Q: An isoleucine on a helix of the target, the phosphocarrier protein HPr from Bacillota, sits where the first and third helices of a 70-residue minibinder close around it.

The target sequence is: MVTKKVTLSNEDGLHARAAALFVRTANRYKSEITLTARGESVNAKSIIGIMSLGVFSGEEITITCDGEDETKAVDNLIDLVENKFIMI

The starting binder is: SNGLTPEQEAALKARYIRMAVIVLMEIFKELKGEYKPELKASVKRHLRMLEEAKSSAEVEAIAQEFILLH

Predicted complex (target, then binder):
């Protein structure tokens, strides 16, 4: 189980296309993935869960990955957030 | 759902429908869907599926399918 923290810096936070891209990226991995913000946790593979949390720009989130690909999952999701949801 | 009254279950489904519609509409706008007949058709199809959904779990599955498709 791996846990890392990152702060959102993209203008829209985790809404619309950014939320969709985050959820799609999370679904590439077999690990269980949890996103925590403001002490509330949601399944990072659920678009309704992510949108319900309503994470804004400037907020810190915690990403927890637990599974066989947990390190790749957490590192890729952190990179996505740090690159402001721009896929290479 | 376990432990919820029928009224609570209906309220949860309604909340999920509102959020799913927001997801569909925001993705549609961001992808310039007004110029994309296939995306228009997909949104219309998923909105119909949301109208027919019987539970909040079905609503989430419909929204999730849309996100993974587009």
């Amino acid at each position: 189980m791996v846990t890392k923290k990152v702060t959102l810096s993209n203008e829209d936070g985790l809404h619309a296309r950014a939320a969709a891209l985050f959820v799609r990226t999370a679904n590439r991995y077999k690990s269980e993935i949890t996103l925590t913000a403001r002490g509330e946790s949601v399944n990072a593979k659920s678009i309704i869960g992510i949108m319900s949390l309503g994470v804004f720009s400037g907020e810190e989130i915690t990403i927890t990955c637990d599974g066989e690909d947990e390190t790749k999952a957490v590192d890729n999701l952190i990179d996505l957030v740090e690159n402001k949801f721009i896929m290479i | 759902s376990n432990g919820l009254t029928p009224e609570q279950e209906a309220a949860l489904k309604a909340r999920y429908i509102r959020m799913a519609v927001i997801v569909l509409m925001e993705i549609f706008k961001e992808l310039k869907g007004e110029y994309k007949p296939e995306l228009k058709a997909s949104v219309k199809r998923h909105l119909r599926m949301l109208e027919e959904a019987k539970s909040s779990a079905e609503v989430e599955a419909i929204a999730q399918e849309f996100i993974l498709l587009h």

What kind of evidence describes this pair?

A: Every structure and binding effect here is a computational prediction, with no experimental measurement behind it. That isoleucine is target I48, and it meets binder Y16, M19, E60 and A63. Each step makes substitutions in the binder and is compared with the parent sequence, meaning the best design so far.

Q: In helix 3, binder E60 hydrogen-bonds to target S46 and rests on I48, while binder I67 touches target A20 and I47. Would you expect E60P with I67Q to loosen the binder's hold?

A: Yes, the predicted hold loosens, so the parent stays. The variant has no reliable placement on the target. Proline may disturb the helix, and glutamine may suit a nonpolar patch poorly, but their effects cannot be separated.

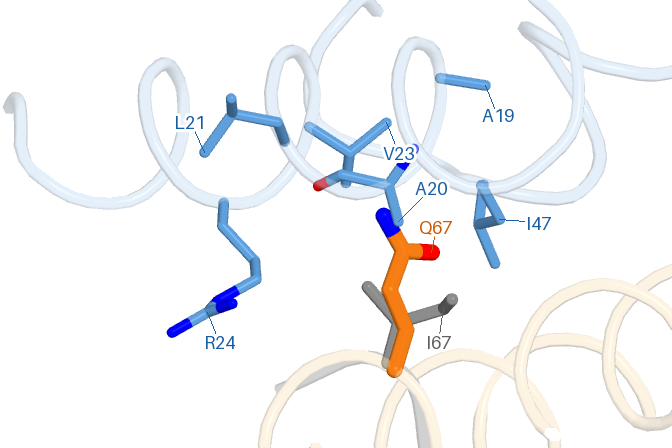
I67Q laid onto the parent's pose near target A20, V23, R24 and I47, with the old side chain gray, the new one orange and target residues blue. In every panel, a dashed line is a polar contact in that particular model; a bond that most other predictions lack is treated as absent in the text.

Q: What is the net effect of I67V alone, at that same contact with target A20 and I47?

A: A large predicted gain in binding, and this becomes the parent sequence. V67 keeps both contacts and adds target V23, although binder E26 and E30 lose their hydrogen bonds to the target backbone. Valine is one carbon smaller, which probably lets the helix settle more comfortably against this patch.

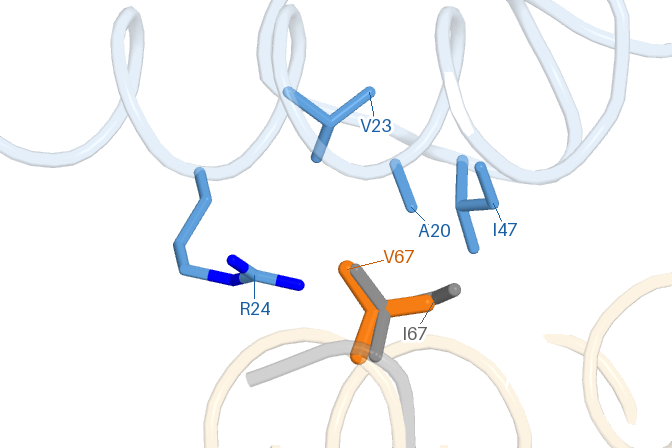
I67V beside target A20, V23, R24 and I47.

Q: Binder E30, in helix 1, now lies against target R17, and binder L68, in helix 3, against target N27. Where does the variant with E30Q and L68V land?

A: Far below the parent in predicted binding, and it is dropped. Its bound position is uncertain, so contacts cannot explain the loss. Removing a negative charge beside arginine could matter, as could shortening the leucine.

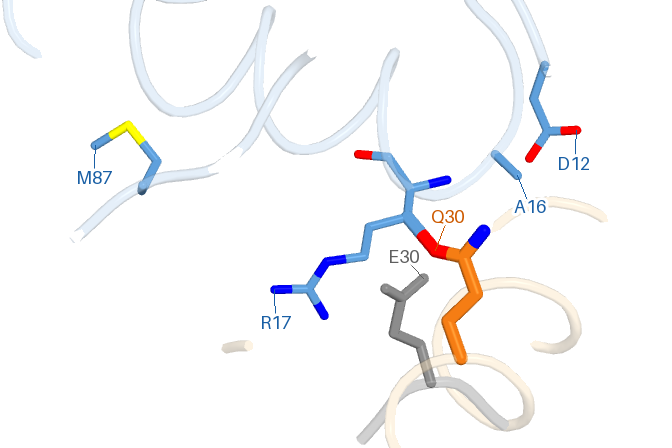
E30Q with target D12, A16 and R17.

Q: Does L68F, replacing that leucine beside target N27, improve complementarity?

A: No, modelled binding worsens greatly, and leucine stays. F68 reaches target R24 as well as N27, but binder M19 leaves target S52, binder A63 leaves target I48, and binder E30 approaches the like charge of target D12. The bulky ring may shift the whole binder.

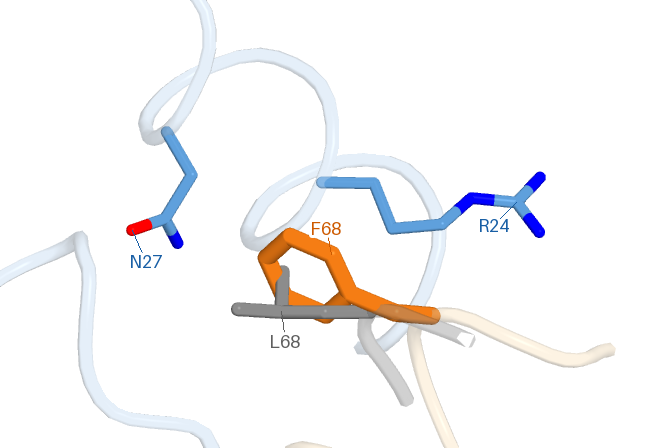
L68F beside target R24 and N27.

Q: In helix 1, binder M19 touches target I48, M51 and S52, and binder E26 touches target A16. Is the variant with M19L and E26A worse at binding?

A: No, it is predicted to be better, and both substitutions enter the parent sequence. L19 keeps target M51 and S52, while A26 only grazes target A16 and R17. Binder R15 gains a hydrogen bond to target S52, and binder I22 meets target M51. Helix 1 seems to sit better, though neither substitution can take the credit alone.

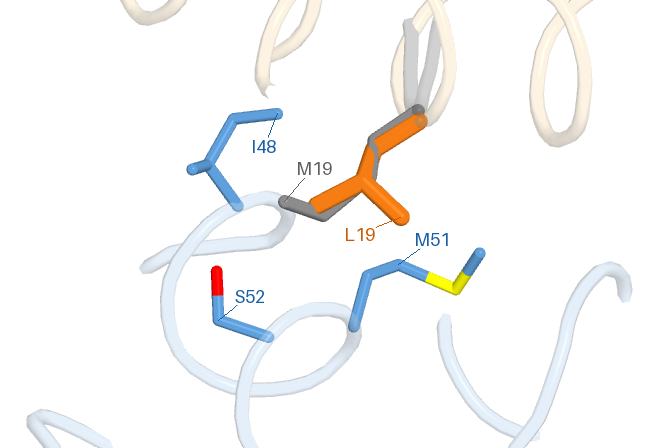
M19L with target I48, M51 and S52.

Q: Binder A20, in helix 1, brushes target I48, and binder Q64, in helix 3, hydrogen-bonds to the backbone of target K45 and I47. Does A20M with Q64N represent an improvement?

A: No, a large computed regression, so neither is kept. M20 still makes only slight contact with target I48, and N64 retains just the bond to target I47. The shorter amide probably cannot span both backbone sites, though the larger methionine may also contribute.

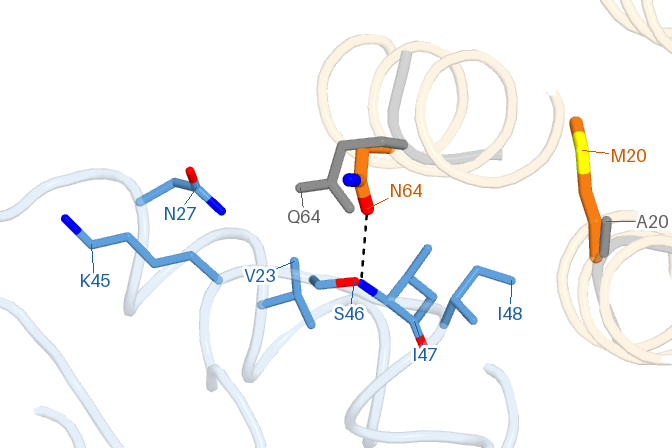
Q64N and A20M with target K45, S46, I47 and I48.

Q: Binder E30 now forms a salt bridge with target R17, and binder A63, in helix 3, sits against target I48. Would you expect E30Y with A63L to loosen the hold?

A: Yes, the predicted hold is much looser, and the parent stands. Y30 touches target R17 without the salt bridge, and L63 contacts target I47 and I48. The backbone of binder H70 gains a bond to target R24, but binder R15 loses its bond to target S52 and binder I22 leaves target M51. Lost charge pairing and crowding are both plausible causes.

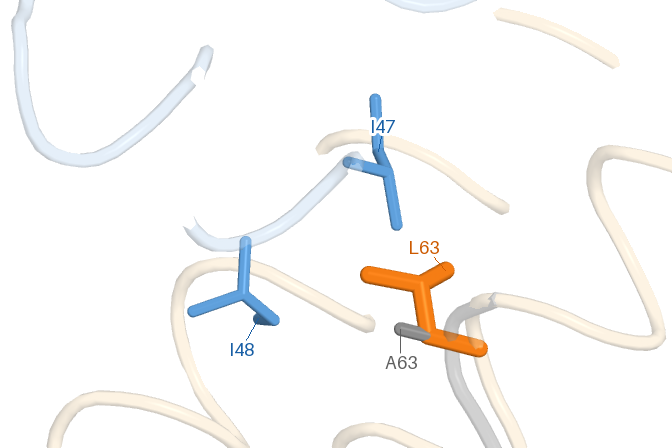
A63L beside target I47 and I48.

Q: What is the net effect of E30D, which shortens the acid paired with target R17?

A: Essentially none on predicted binding, so the parent keeps E30. D30 preserves both the contact and the salt bridge, suggesting that either length can deliver the charge.

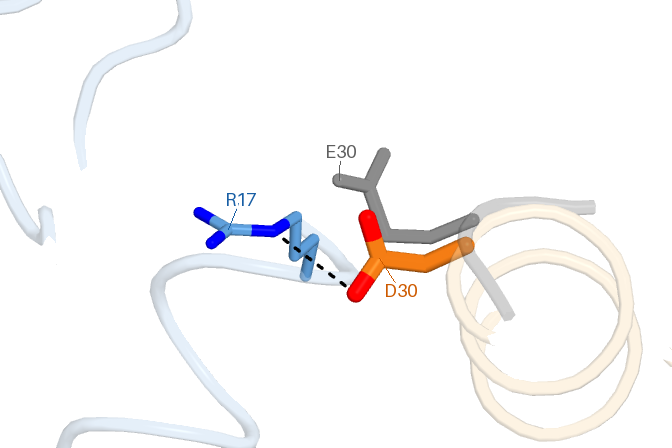
E30D beside target R17.

Q: Binder V67 touches target A20, R24 and I47, and binder L68 touches target R24 and N27. Both hydrogen-bond to that arginine through their backbones. Where does V67A with L68Y land?

A: Far below the parent in the predictions, and both are discarded. No dependable bound structure emerges. Alanine may underfill the patch, and tyrosine may share phenylalanine's apparent problem of bulk.

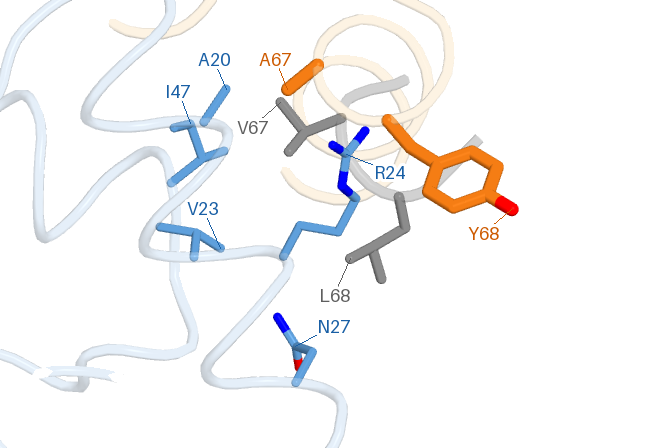
V67A and L68Y with target A20, V23, R24, N27 and I47.

Q: Binder L19 rests on target M51 and S52. Does L19R improve the fit?

A: No, computed binding worsens sharply, so L19 stays. R19 touches and hydrogen-bonds to target S52 but gives up M51. Binder R15 loses its own bond to that serine, while the backbone of binder H70 gains one to target R24. The new polar contacts apparently cannot replace nonpolar packing against methionine.

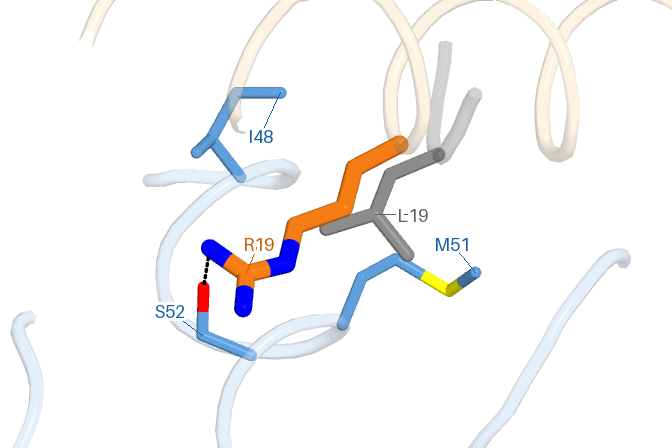
L19R with target I48, M51 and S52.

Q: Q64T replaces the glutamine that bridges the backbone of target K45 and I47. Is this variant worse at binding?

A: Yes, it is predicted to be worse, and Q64 is retained. T64 bonds only to target I47. Binder L19 moves from target M51 to I48, binder I22 also leaves that methionine, and binder R15 loses its bond to target S52. This single substitution supports the idea that glutamine's reach matters.

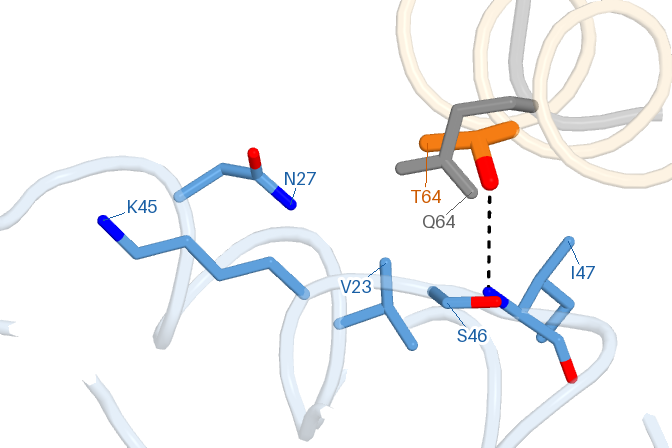
Q64T with target K45, S46 and I47.

Q: Binder E60 still hydrogen-bonds to target S46 and leans on I48. Does E60W represent an improvement?

A: No, a severe predicted regression, and it is not kept. The variant cannot be placed with confidence. A likely reason is that tryptophan is much larger and cannot accept a hydrogen bond from serine as a carboxylate does.

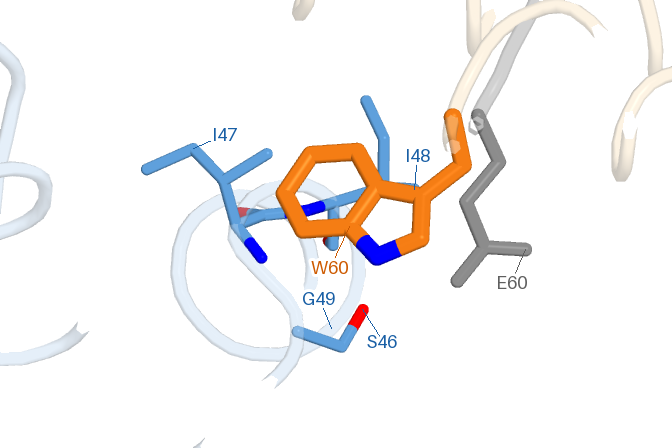
E60W laid onto the parent's pose near target S46, I47, I48 and G49.

Q: Would you expect A20K with E60L to loosen the hold? They replace the alanine skimming target I48 and the glutamate bonded to target S46.

A: Yes, the modelled hold loosens greatly, leaving the parent unchanged. Again there is no trustworthy arrangement to inspect. Leucine cannot make the serine bond, which fits the other losses at binder position 60, but lysine may carry its own cost.

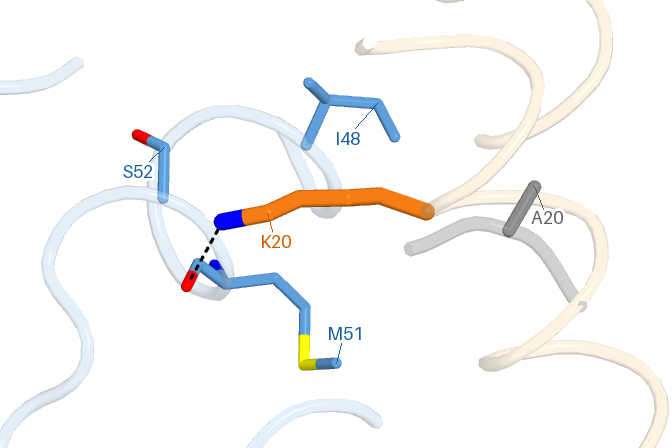
A20K with target I48, M51 and S52.

Q: Binder Q64 bonds to the backbone of target K45 and I47, while binder H70, in the terminal loop, hardly reaches target R24. What is the net effect of Q64L with H70W?

A: A net loss in predicted binding, so neither carries forward. L64 makes only glancing contacts, and W70 bonds through its backbone to target R24. Target I48 gains contact with binder L19 but loses binder A63. The missing glutamine bonds are a plausible cause, although this step does not isolate them.

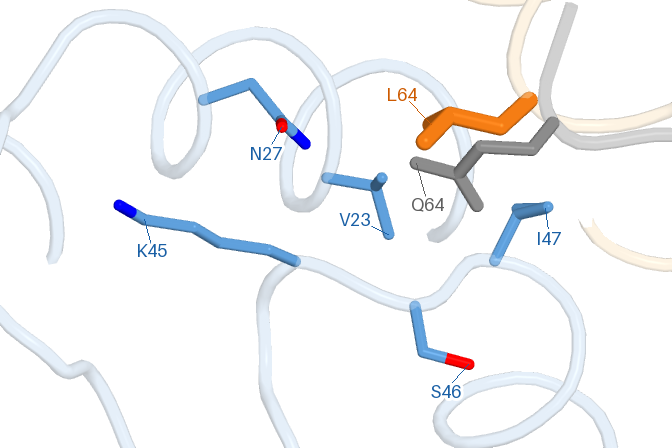
Q64L with target V23, N27, K45 and I47.

Q: In helix 1, binder R15 hydrogen-bonds to the backbone and side chain of target S52, and binder V23 lies against target I47. Where does R15A with V23S land?

A: Far below the parent in computed binding, and it is set aside. A15 has no lasting target contact, and S23 merely brushes target I47 and M51. Polar bonds and nonpolar packing fall away together, so either loss could be responsible.

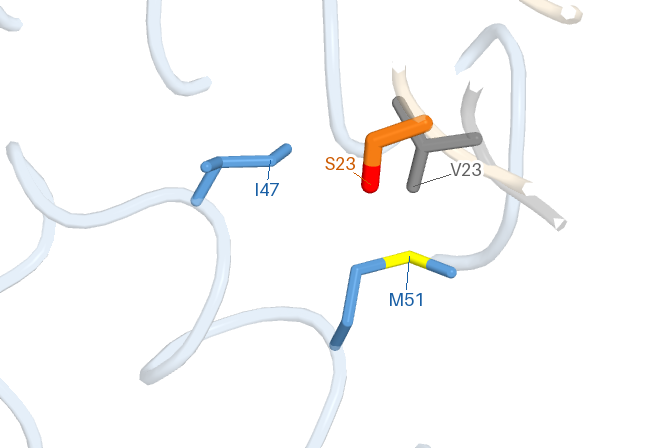
V23S beside target I47 and M51.

Q: Binder I17, in helix 1, makes no consistent target contact, and binder E30 pairs with target R17. Does I17R with E30D improve complementarity?

A: Predicted binding does improve, and this becomes the parent sequence. D30 keeps the salt bridge, while the binder's new R17 has no stable contact with the target. Since E30D alone is neutral, the gain points to I17R, by itself or together with D30. The contacts do not explain it.

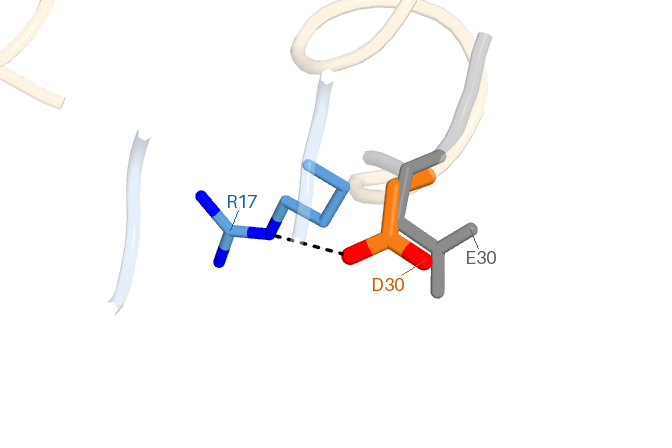
E30D next to target R17.

Q: In helix 1, binder Y16 covers target I48, and binder L19 meets target M51 and S52. Is the variant with Y16T and L19V worse at binding?

A: Yes, it is predicted to be far worse, so the parent stays. T16 still touches target I48, and V19 touches target I48 and M51. Binder R15 loses its bond to the target S52 backbone, binder I22 leaves target M51, and binder V23 trades target A16 for M51. These smaller, beta-branched residues may reseat or destabilize the helix.

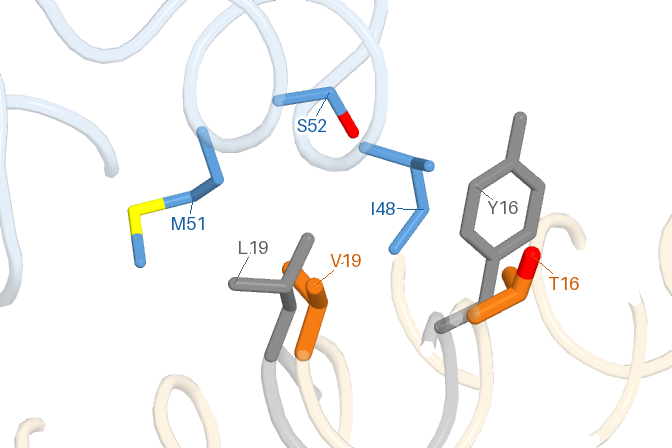
L19V and Y16T with target I48, M51 and S52.

Q: Which design ranks highest overall?

A: The one carrying I17R, M19L, E26A, E30D and I67V. It is predicted to bind far better than the start, and its interface is modelled with confidence.

Its sequence is: SNGLTPEQEAALKARYRRLAVIVLMAIFKDLKGEYKPELKASVKRHLRMLEEAKSSAEVEAIAQEFVLLH

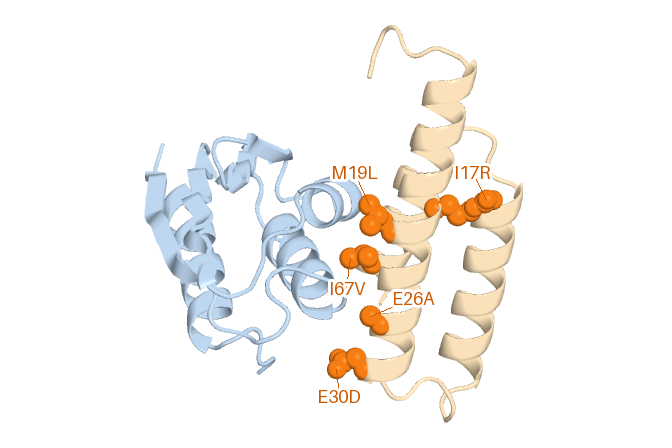
The whole final complex, with the target pale blue, the binder pale orange and side chains that differ from the start as orange spheres.

Q: What does this target want from a binder?

A: The predictions favor a closely fitted nonpolar center. Binder Y16 and A63 cover target I48, binder L19 and I22 cover target M51, and binder V23 and V67 cover target I47. Valine in place of isoleucine at 67 is the clearest single gain.

Around that center, they favor polar groups with the right reach: binder E60 for target S46, binder Q64 for the backbone of target K45 and I47, binder R15 for target S52, and either acid at binder position 30 for target R17. Arginine at binder position 17 also appears helpful, for reasons that remain unclear.

On the binder, they disfavor aromatic rings at 68, arginine at 19, and every replacement tried at 60 and 64. Enlarging A20 or A63, or shrinking R15, Y16, V23 or V67, also looks unfavorable, though that evidence comes only from paired substitutions.